User: How can an antibody grip a largely helical surface where charged side chains sit among exposed hydrophobic ones? The target is a bacterial cytotoxin, possibly just one domain of it.

Target sequence: MIFQRAERFVEAYDALPTFIRKKVEKALLLFEQNPRHPSLHVEKIDFARNIWSARVDLNHRFTFQWISGGIHLRNVGTHQAAYRKP

Starting antibody Fv: VH: EVQLVESGGGLVQPGRSLRLSCTASGFTFSDYVMSWVRQAPGKGLEWVAEIYPDPPSDHTEYAESVKGRFTISRDDSKSIVYLQMNSLRTEDTALYYCTRADYRRTYTFLLYVDVMDVWGKGTTVTVSS VL: DIQMTQSPSSVSASVGDRVTITCRASQSIWTGVNWYQQKPGKAPKLLIYAASRLESGVPSRFSGSGSGTDFTLTISSLQPEDFASYFCQQDLLDGVTFGGGTKVEME

Predicted starting complex, target first:
């Protein structure tokens, strides 16, 4: 699976606490193995731009768009921050 | 110069306790994940525990073989990581290394990986009757 | 938890030989494998990170490859200082796992 990354996603990732960054890598690995896994809670959050979100942990999510052969990663952070700027 | 210096090893009887210390110098200790890795005589490397740098977080992880018996802790003001080892068993006999984890940006599928880029010389723990 | 199966456990080789060491993860970890060298009586030293990237100061005769579950460390032309033990490691999923090690010794 292809994982493209927006510059904004990388900046947001680098601003996360170290422990949360490790959970993001784990969530992305799980997503690649099974994007339908129940723990990821994948949902579409912007129908006009086709933006989706997936769960990192109780309080954190990442946002993405589907692309040919993979996803384009847009943002990551707290639920509120990720949904405010998906 | 980045250095890690372990101390507190020794000979102890099974069921007893020992506390290892690792003194760090030459880097901003409060920014790094610290770990303990052990190596039994003539054997391979076994990760024991790690502790994250993100205050007020006490995030720790342990190998199953030591869970419930060992406790990793850190004092960022002194740049020291500790390993409290309780209920010691003969299979805990090893050279105990302190390690620093640092991250490397990959620019690939992974955003980064952690590496153990600095190791101490180790302190020997022998658990024997 | 992830198992890291490393093979062979030992290899006898001569200076100039090509040496290949393999490591298999029990589940996919992308390129989340690091390789360490340990000389007798010394602490391990990082050689390769993220499956294929050389650590600074490591000779170019060392190379790594692989993605997913199967990973390889290659020494293209063995030098006298390369007789040592080598360990693969993952630190991507739940804790840290080392492979069992490979001892490279003089024939």
């Amino acid at each position: 699976m292809i994982f493209q990354r927006a510059e904004r996603f990388v900046e947001a990732y680098d601003a996360l606490p170290t422990f949360i960054r490790k959970k993001v890598e784990k969530a992305l690995l799980l997503f690649e193995q099974n994007p339908r896994h129940p723990s990821l809670h994948v949902e579409k959050i912007d129908f006009a731009r086709n933006i989706w979100s997936a769960r990192v942990d109780l309080n954190h999510r990442f946002t993405f768009q589907w692309i040919s052969g993979g996803i384009h990663l847009r943002n990551v952070g707290t639920h509120q921050a990720a949904y405010r700027k998906p | 110069e980045v250095q890690l210096v372990e101390s507190g090893g020794g000979l102890v009887q099974p069921g007893r306790s020992l506390r290892l210390s690792c003194t760090a110098s030459g880097f901003t200790f409060s920014d790094y994940v610290m770990s303990w890795v052990r190596q039994a005589p003539g054997k391979g490397l076994e990760w024991v525990a790690e502790i994250y740098p993100d205050p007020p977080s006490d995030h720790t992880e342990y190998a199953e073989s030591v869970k419930g018996r060992f406790t990793i802790s850190r004092d960022d003001s002194k740049s020291i990581v500790y390993l409290q080892m309780n209920s010691l068993r003969t299979e805990d006999t090893a050279l105990y290394y302190c390690t620093r984890a640092d991250y490397r940006r990959t620019y690939t599928f992974l955003l980064y990986v952690d590496v153990m880029d600095v190791w101490g010389k180790g302190t020997t723990v022998t658990v024997s009757s | 938890d992830i198992q890291m199966t490393q093979s062979p456990s030992s290899v006898s080789a001569s200076v100039g030989d090509r040496v290949t060491i393999t490591c298999r993860a029990s589940q996919s970890i992308w390129t989340g494998v690091n390789w360490y060298q340990q000389k007798p009586g010394k602490a391990p030293k990082l050689l390769i990170y993220a499956a294929s990237r050389l650590e600074s100061g490591v000779p170019s005769r060392f190379s790594g490859s692989g993605s997913g579950t199967d990973f390889t460390l290659t020494i293209s032309s063995l030098q006298p200082e390369d007789f040592a033990s080598y360990f693969c490691q993952q630190d991507l999923l739940d804790g840290v796992t080392f492979g069992g090690g490979t001892k490279v010794e003089m024939e």

Expert: It has to cover the greasy groups while offering partners to any charges it shields from water. All structures and outcomes here come from computation, not measurement.

H: and L: mark the antibody's heavy and light chains, and target residues have no prefix. Numbering is sequential along each chain rather than by an antibody scheme. Each step is compared with the baseline, the best design so far.

User: What does H:histidine 59 to methionine do?

Expert: The calculation rates it about the same, so the baseline stays. Both side chains rest against Phe19 from CDR-H2, suggesting that either can cover this ring. H:Pro53 loses contact with Thr18 at no evident cost.

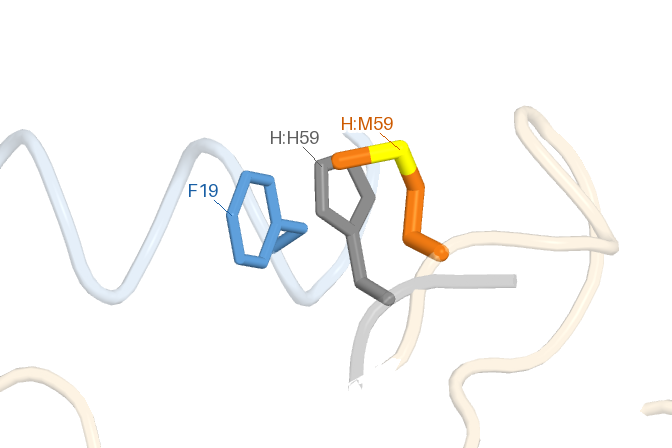
H:histidine 59 to methionine beside Phe19, with the old side chain gray, the new one orange and target residues blue. In every panel, a dashed line is a polar contact in that particular model; the description keeps to bonds found in a majority of the models.

User: And H:threonine 108 to valine, in CDR-H3?

Expert: It makes little difference and is not kept. Threonine's backbone hydrogen bond to Arg5 gives way to a glancing contact, so neither that bond nor the hydroxyl seems essential.

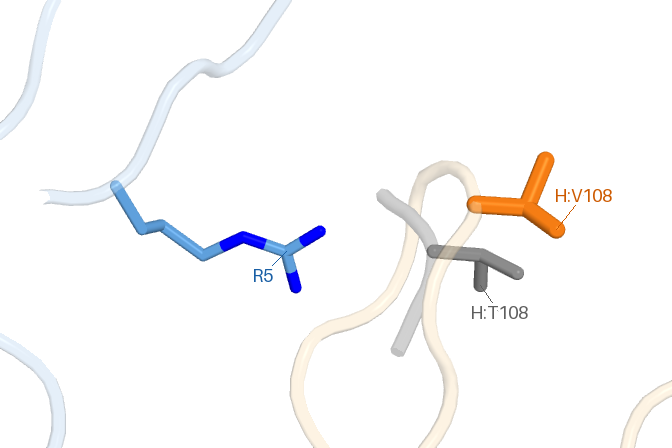
H:threonine 108 to valine beside Arg5.

User: What about H:aspartate 114 to arginine?

Expert: The calculation disfavors it. This CDR-H3 aspartate forms a salt bridge with Lys22, while the arginine variant cannot be placed reliably. Putting a positive charge where the lysine had a negative partner is a plausible cause.

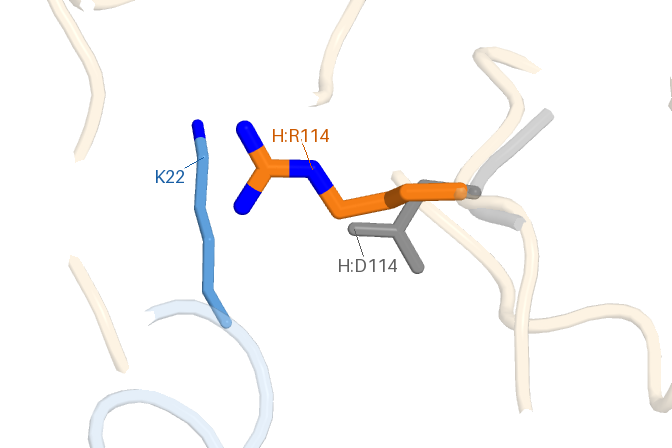
H:aspartate 114 to arginine beside Lys22.

User: How does H:tyrosine 103 to glutamine fare?

Expert: This swap is favored and becomes the baseline. Tyrosine only grazes Arg21, whereas glutamine hydrogen-bonds to it from CDR-H3. Its flexible amide probably presents an acceptor to the arginine more easily than a rigid phenol can. Elsewhere, L:Trp30 loses contact with Phe3.

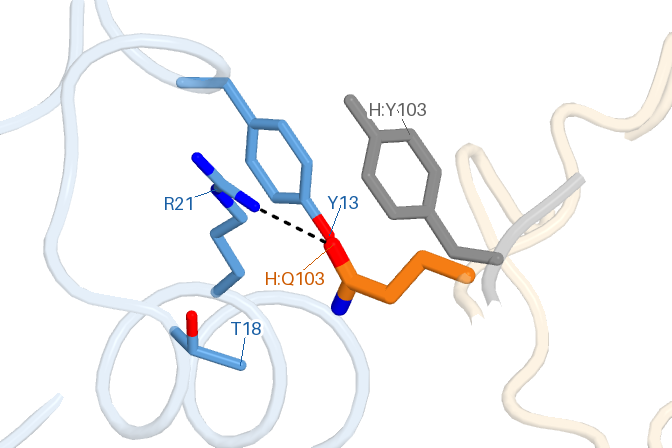
H:tyrosine 103 to glutamine with Tyr13, Thr18 and Arg21.

User: And H:valine 33 to serine, in CDR-H1?

Expert: The calculation favors it, and serine joins the baseline. Both residues merely brush Thr18, but H:Tyr112 now packs against Asp14, and H:Asp114 against Lys22. The benefit may be indirect, through how CDR-H3 settles.

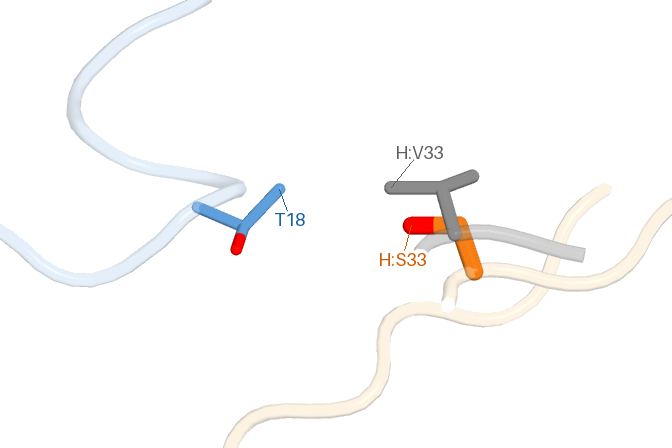
H:valine 33 to serine beside Thr18.

User: What happens with H:aspartate 114 to tyrosine?

Expert: It is disfavored. Tyrosine still lies against Lys22 but cannot make the salt bridge, and H:Leu110 comes away from Glu25. Together with the arginine result, this suggests that the negative charge matters more than simply touching the lysine.

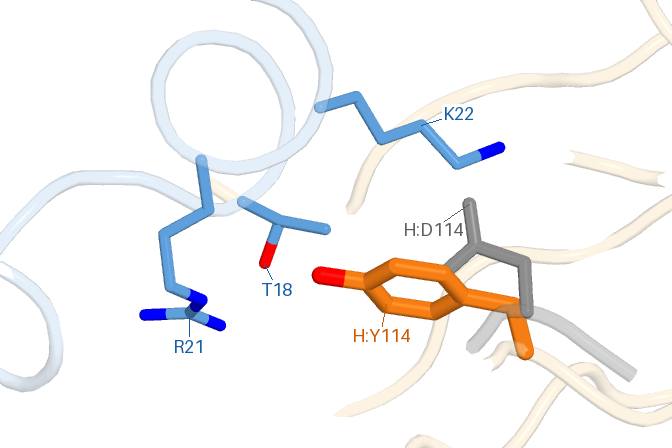
H:aspartate 114 to tyrosine with Thr18, Arg21 and Lys22.

User: And H:leucine 111 to valine, in the same loop?

Expert: The calculation disfavors this step. Leucine packs against Arg5 and Tyr13 and makes a backbone hydrogen bond to Glu25. Valine keeps only Tyr13, perhaps because its shorter, branched shape cannot span the site. The hydrogen bond from H:Tyr52 to Lys22 also disappears.

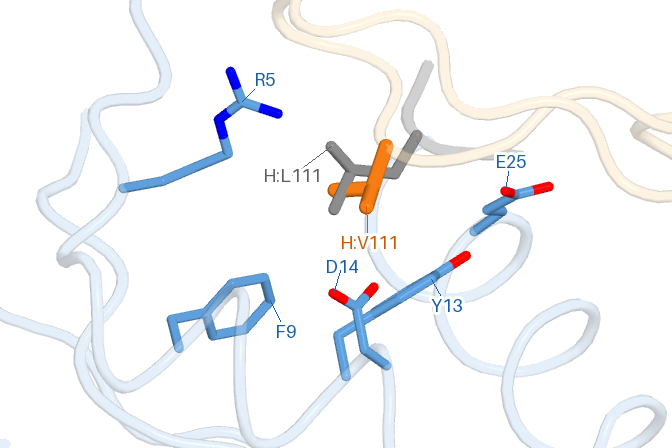
H:leucine 111 to valine with Arg5, Phe9, Tyr13, Asp14 and Glu25.

User: What of L:aspartate 91 to leucine, in CDR-L3?

Expert: Leucine is disfavored. It offers Lys22 a backbone hydrogen bond in place of a salt bridge, probably leaving that charge less well compensated. CDR-H3 also loses contacts with Arg5, Lys22 and Glu25.

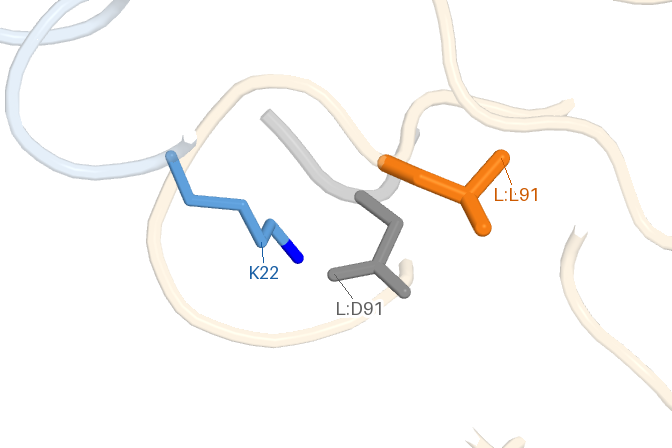
L:aspartate 91 to leucine beside Lys22.

User: How about H:threonine 108 to tyrosine?

Expert: The result is about level, so threonine stays. In this baseline it only skims Arg5, while tyrosine makes a backbone hydrogen bond there. As with valine, that bond appears to count for little.

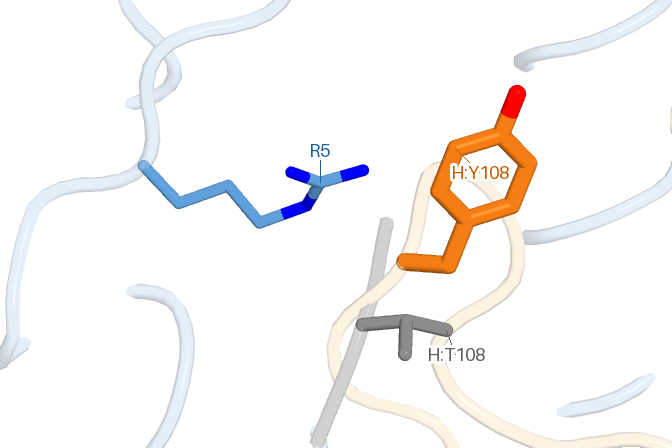
H:threonine 108 to tyrosine beside Arg5.

User: And nearby, H:leucine 110 to methionine?

Expert: Neither is clearly favored, and the baseline holds. Leucine sits against Glu25, whereas methionine only grazes Glu25 and Arg5. L:Trp30 regains Phe3, which might offset the looser fit.

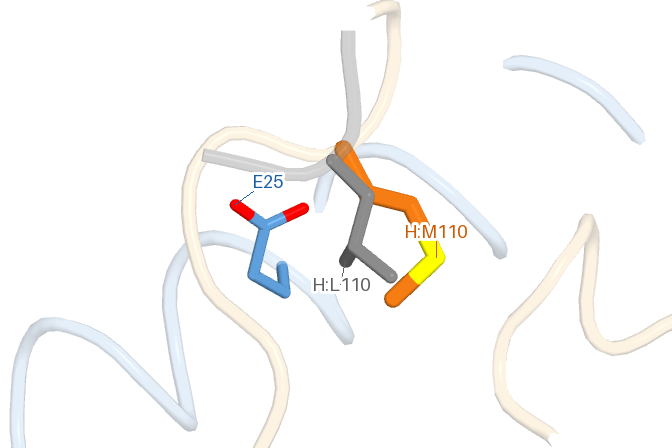
H:leucine 110 to methionine beside Glu25.

User: What about H:leucine 111 to tyrosine together with L:leucine 92 to glutamate?

Expert: The pair is disfavored by the calculation. Tyrosine packs against Glu25 but gives up leucine's backbone bond to it and the contacts with Arg5 and Tyr13; neighboring CDR-H3 contacts also shift. In CDR-L3, glutamate keeps leucine's contacts with Glu25 and Leu29 but brings negative charge close to Glu25. Lost packing and repulsion are both plausible, and this step cannot separate them.

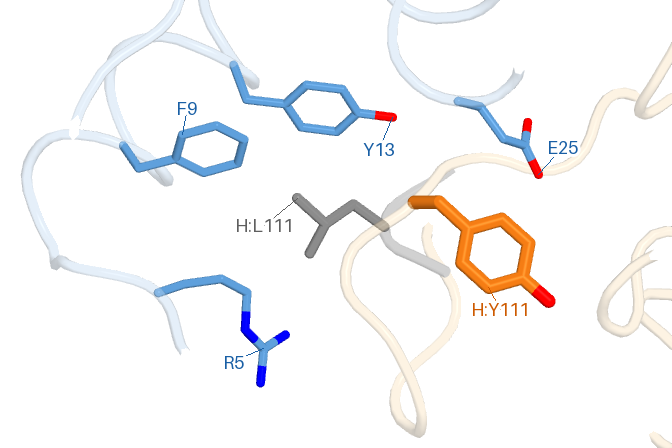
H:leucine 111 to tyrosine with Arg5, Phe9, Tyr13 and Glu25.

User: And H:serine 33 to histidine with L:glutamine 27 to asparagine?

Expert: Together they change little, and neither is kept. Histidine has no stable target contact where serine brushed Thr18. In CDR-L1, the shorter asparagine hardly reaches Gln33, to which glutamine was hydrogen-bonded. Some heavy-chain packing against Thr18 and Asp14 also goes, so the contacts do not explain the even result.

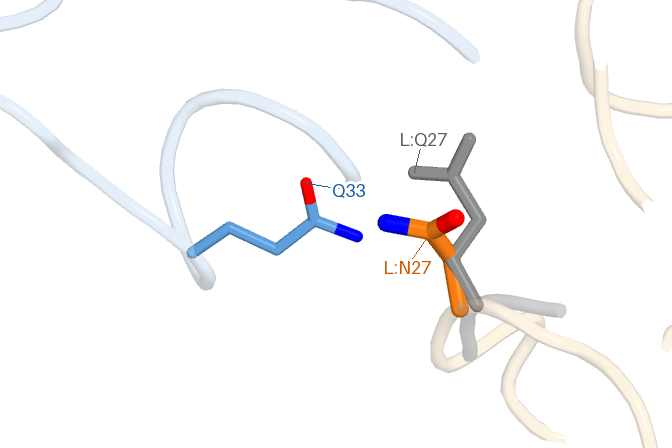
L:glutamine 27 to asparagine beside the target's Gln33.

User: What does H:phenylalanine 109 to arginine do?

Expert: The calculation is roughly indifferent, so phenylalanine remains. Arginine preserves this CDR-H3 position's contact with Phe3 and backbone bond to Arg5, loses the packing against Arg5, and adds a salt bridge with Glu32. The new ion pair may only repay the lost packing and the cost of shedding water.

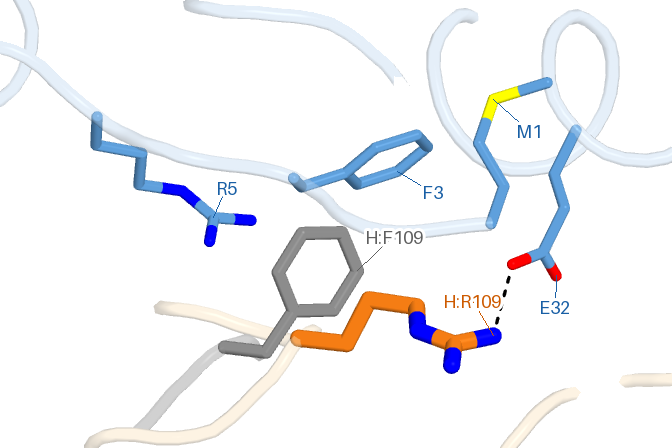
H:phenylalanine 109 to arginine with Met1, Phe3, Arg5 and Glu32.

User: And L:isoleucine 29 to glutamate, in CDR-L1?

Expert: It is strongly disfavored. Direct contacts say little, since isoleucine grazes the target's Leu29 and glutamate grazes Leu29 and Gln33. However, L:Trp30 loses its hydrogen bond to Glu32 and H:Asp114 its packing against Lys22, even as H:Phe109 and H:Leu111 gain contacts. Isoleucine may support the loop from within, a role poorly suited to a charged residue.

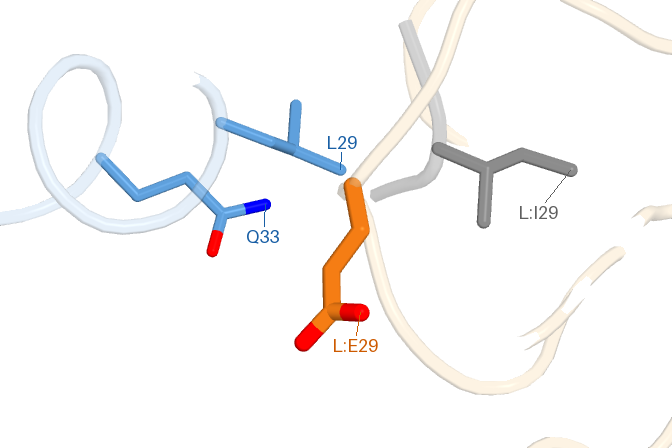
L:isoleucine 29 to glutamate near the target's Leu29 and Gln33, with the old binder laid onto the new pose.

User: How does H:tyrosine 112 to proline fare?

Expert: The calculation disfavors proline. Tyrosine lies against Tyr13, Asp14 and Arg21, hydrogen-bonds to Asp14, and bonds to Glu25 through its backbone. Proline retains only Tyr13. Lacking both the phenol and a backbone NH, it may also reshape CDR-H3. Farther away, H:Glu50 and H:Tyr52 lose their polar bonds to Lys22.

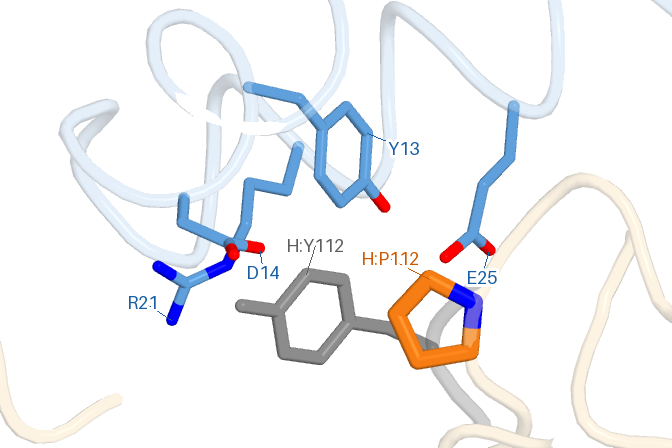
H:tyrosine 112 to proline with Tyr13, Asp14, Arg21 and Glu25.

User: What about H:tyrosine 107 to glutamate with H:threonine 108 to leucine?

Expert: This pair is favored, and both swaps enter the baseline. Neither residue at H:107 contacts the target consistently, and leucine, like threonine, only skims Arg5. The contacts leave the gain unexplained, and neither CDR-H3 swap can be credited alone.

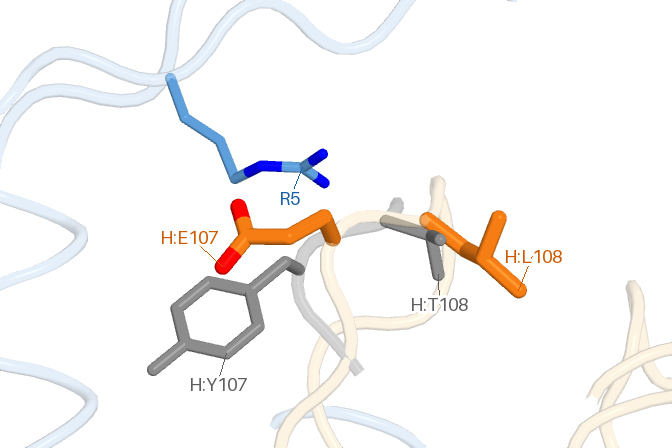
H:threonine 108 to leucine and H:tyrosine 107 to glutamate, shown with Arg5.

User: Which design is best overall?

Expert: The one carrying H:Ser33, H:Gln103, H:Glu107 and H:Leu108. The calculation favors it over the start by a wide margin, with moderate confidence in its predicted interface.

Final design: VH: EVQLVESGGGLVQPGRSLRLSCTASGFTFSDYSMSWVRQAPGKGLEWVAEIYPDPPSDHTEYAESVKGRFTISRDDSKSIVYLQMNSLRTEDTALYYCTRADQRRTELFLLYVDVMDVWGKGTTVTVSS VL: DIQMTQSPSSVSASVGDRVTITCRASQSIWTGVNWYQQKPGKAPKLLIYAASRLESGVPSRFSGSGSGTDFTLTISSLQPEDFASYFCQQDLLDGVTFGGGTKVEME

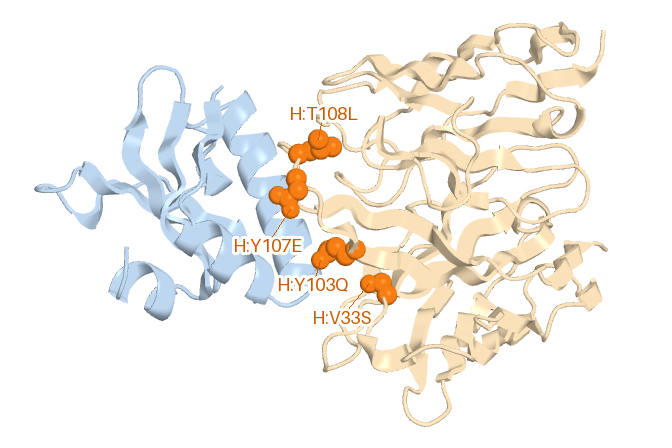
The final complex, with the target pale blue, the binder pale orange and side chains that differ from the start as orange spheres.

User: What does this target want from a binder?

Expert: The predictions favor acidic partners around Lys22. H:Asp114, L:Asp91 and H:Glu50 all form salt bridges with it, and each replacement tried for the two aspartates is disfavored. They also favor an amide at H:103 for Arg21, leucine at H:111 against Arg5, and tyrosine at H:112 across Tyr13, Asp14 and Arg21.

Other modelled contacts are not probed by a swap of their own. H:Arg105 pairs with Asp14 and L:Asp94 with Lys26, H:Tyr52 and H:Asp54 hold Thr18 and Phe19, and L:Trp30, L:Leu92 and L:Leu93 cover the target's Leu29.

At the margins, the calculation prefers serine to valine at H:33, and favors glutamate at H:107 combined with leucine at H:108. It tolerates the single swaps tried at H:59 and H:108 to H:110, where an added polar bond brings no clear gain.

The predictions argue against removing the acids around Lys22, shortening H:111, putting proline at H:112 and, less certainly, placing an acid beside Glu25. Above all, they favor keeping the hydrophobic L:Ile29 over glutamate, even though it scarcely meets the target.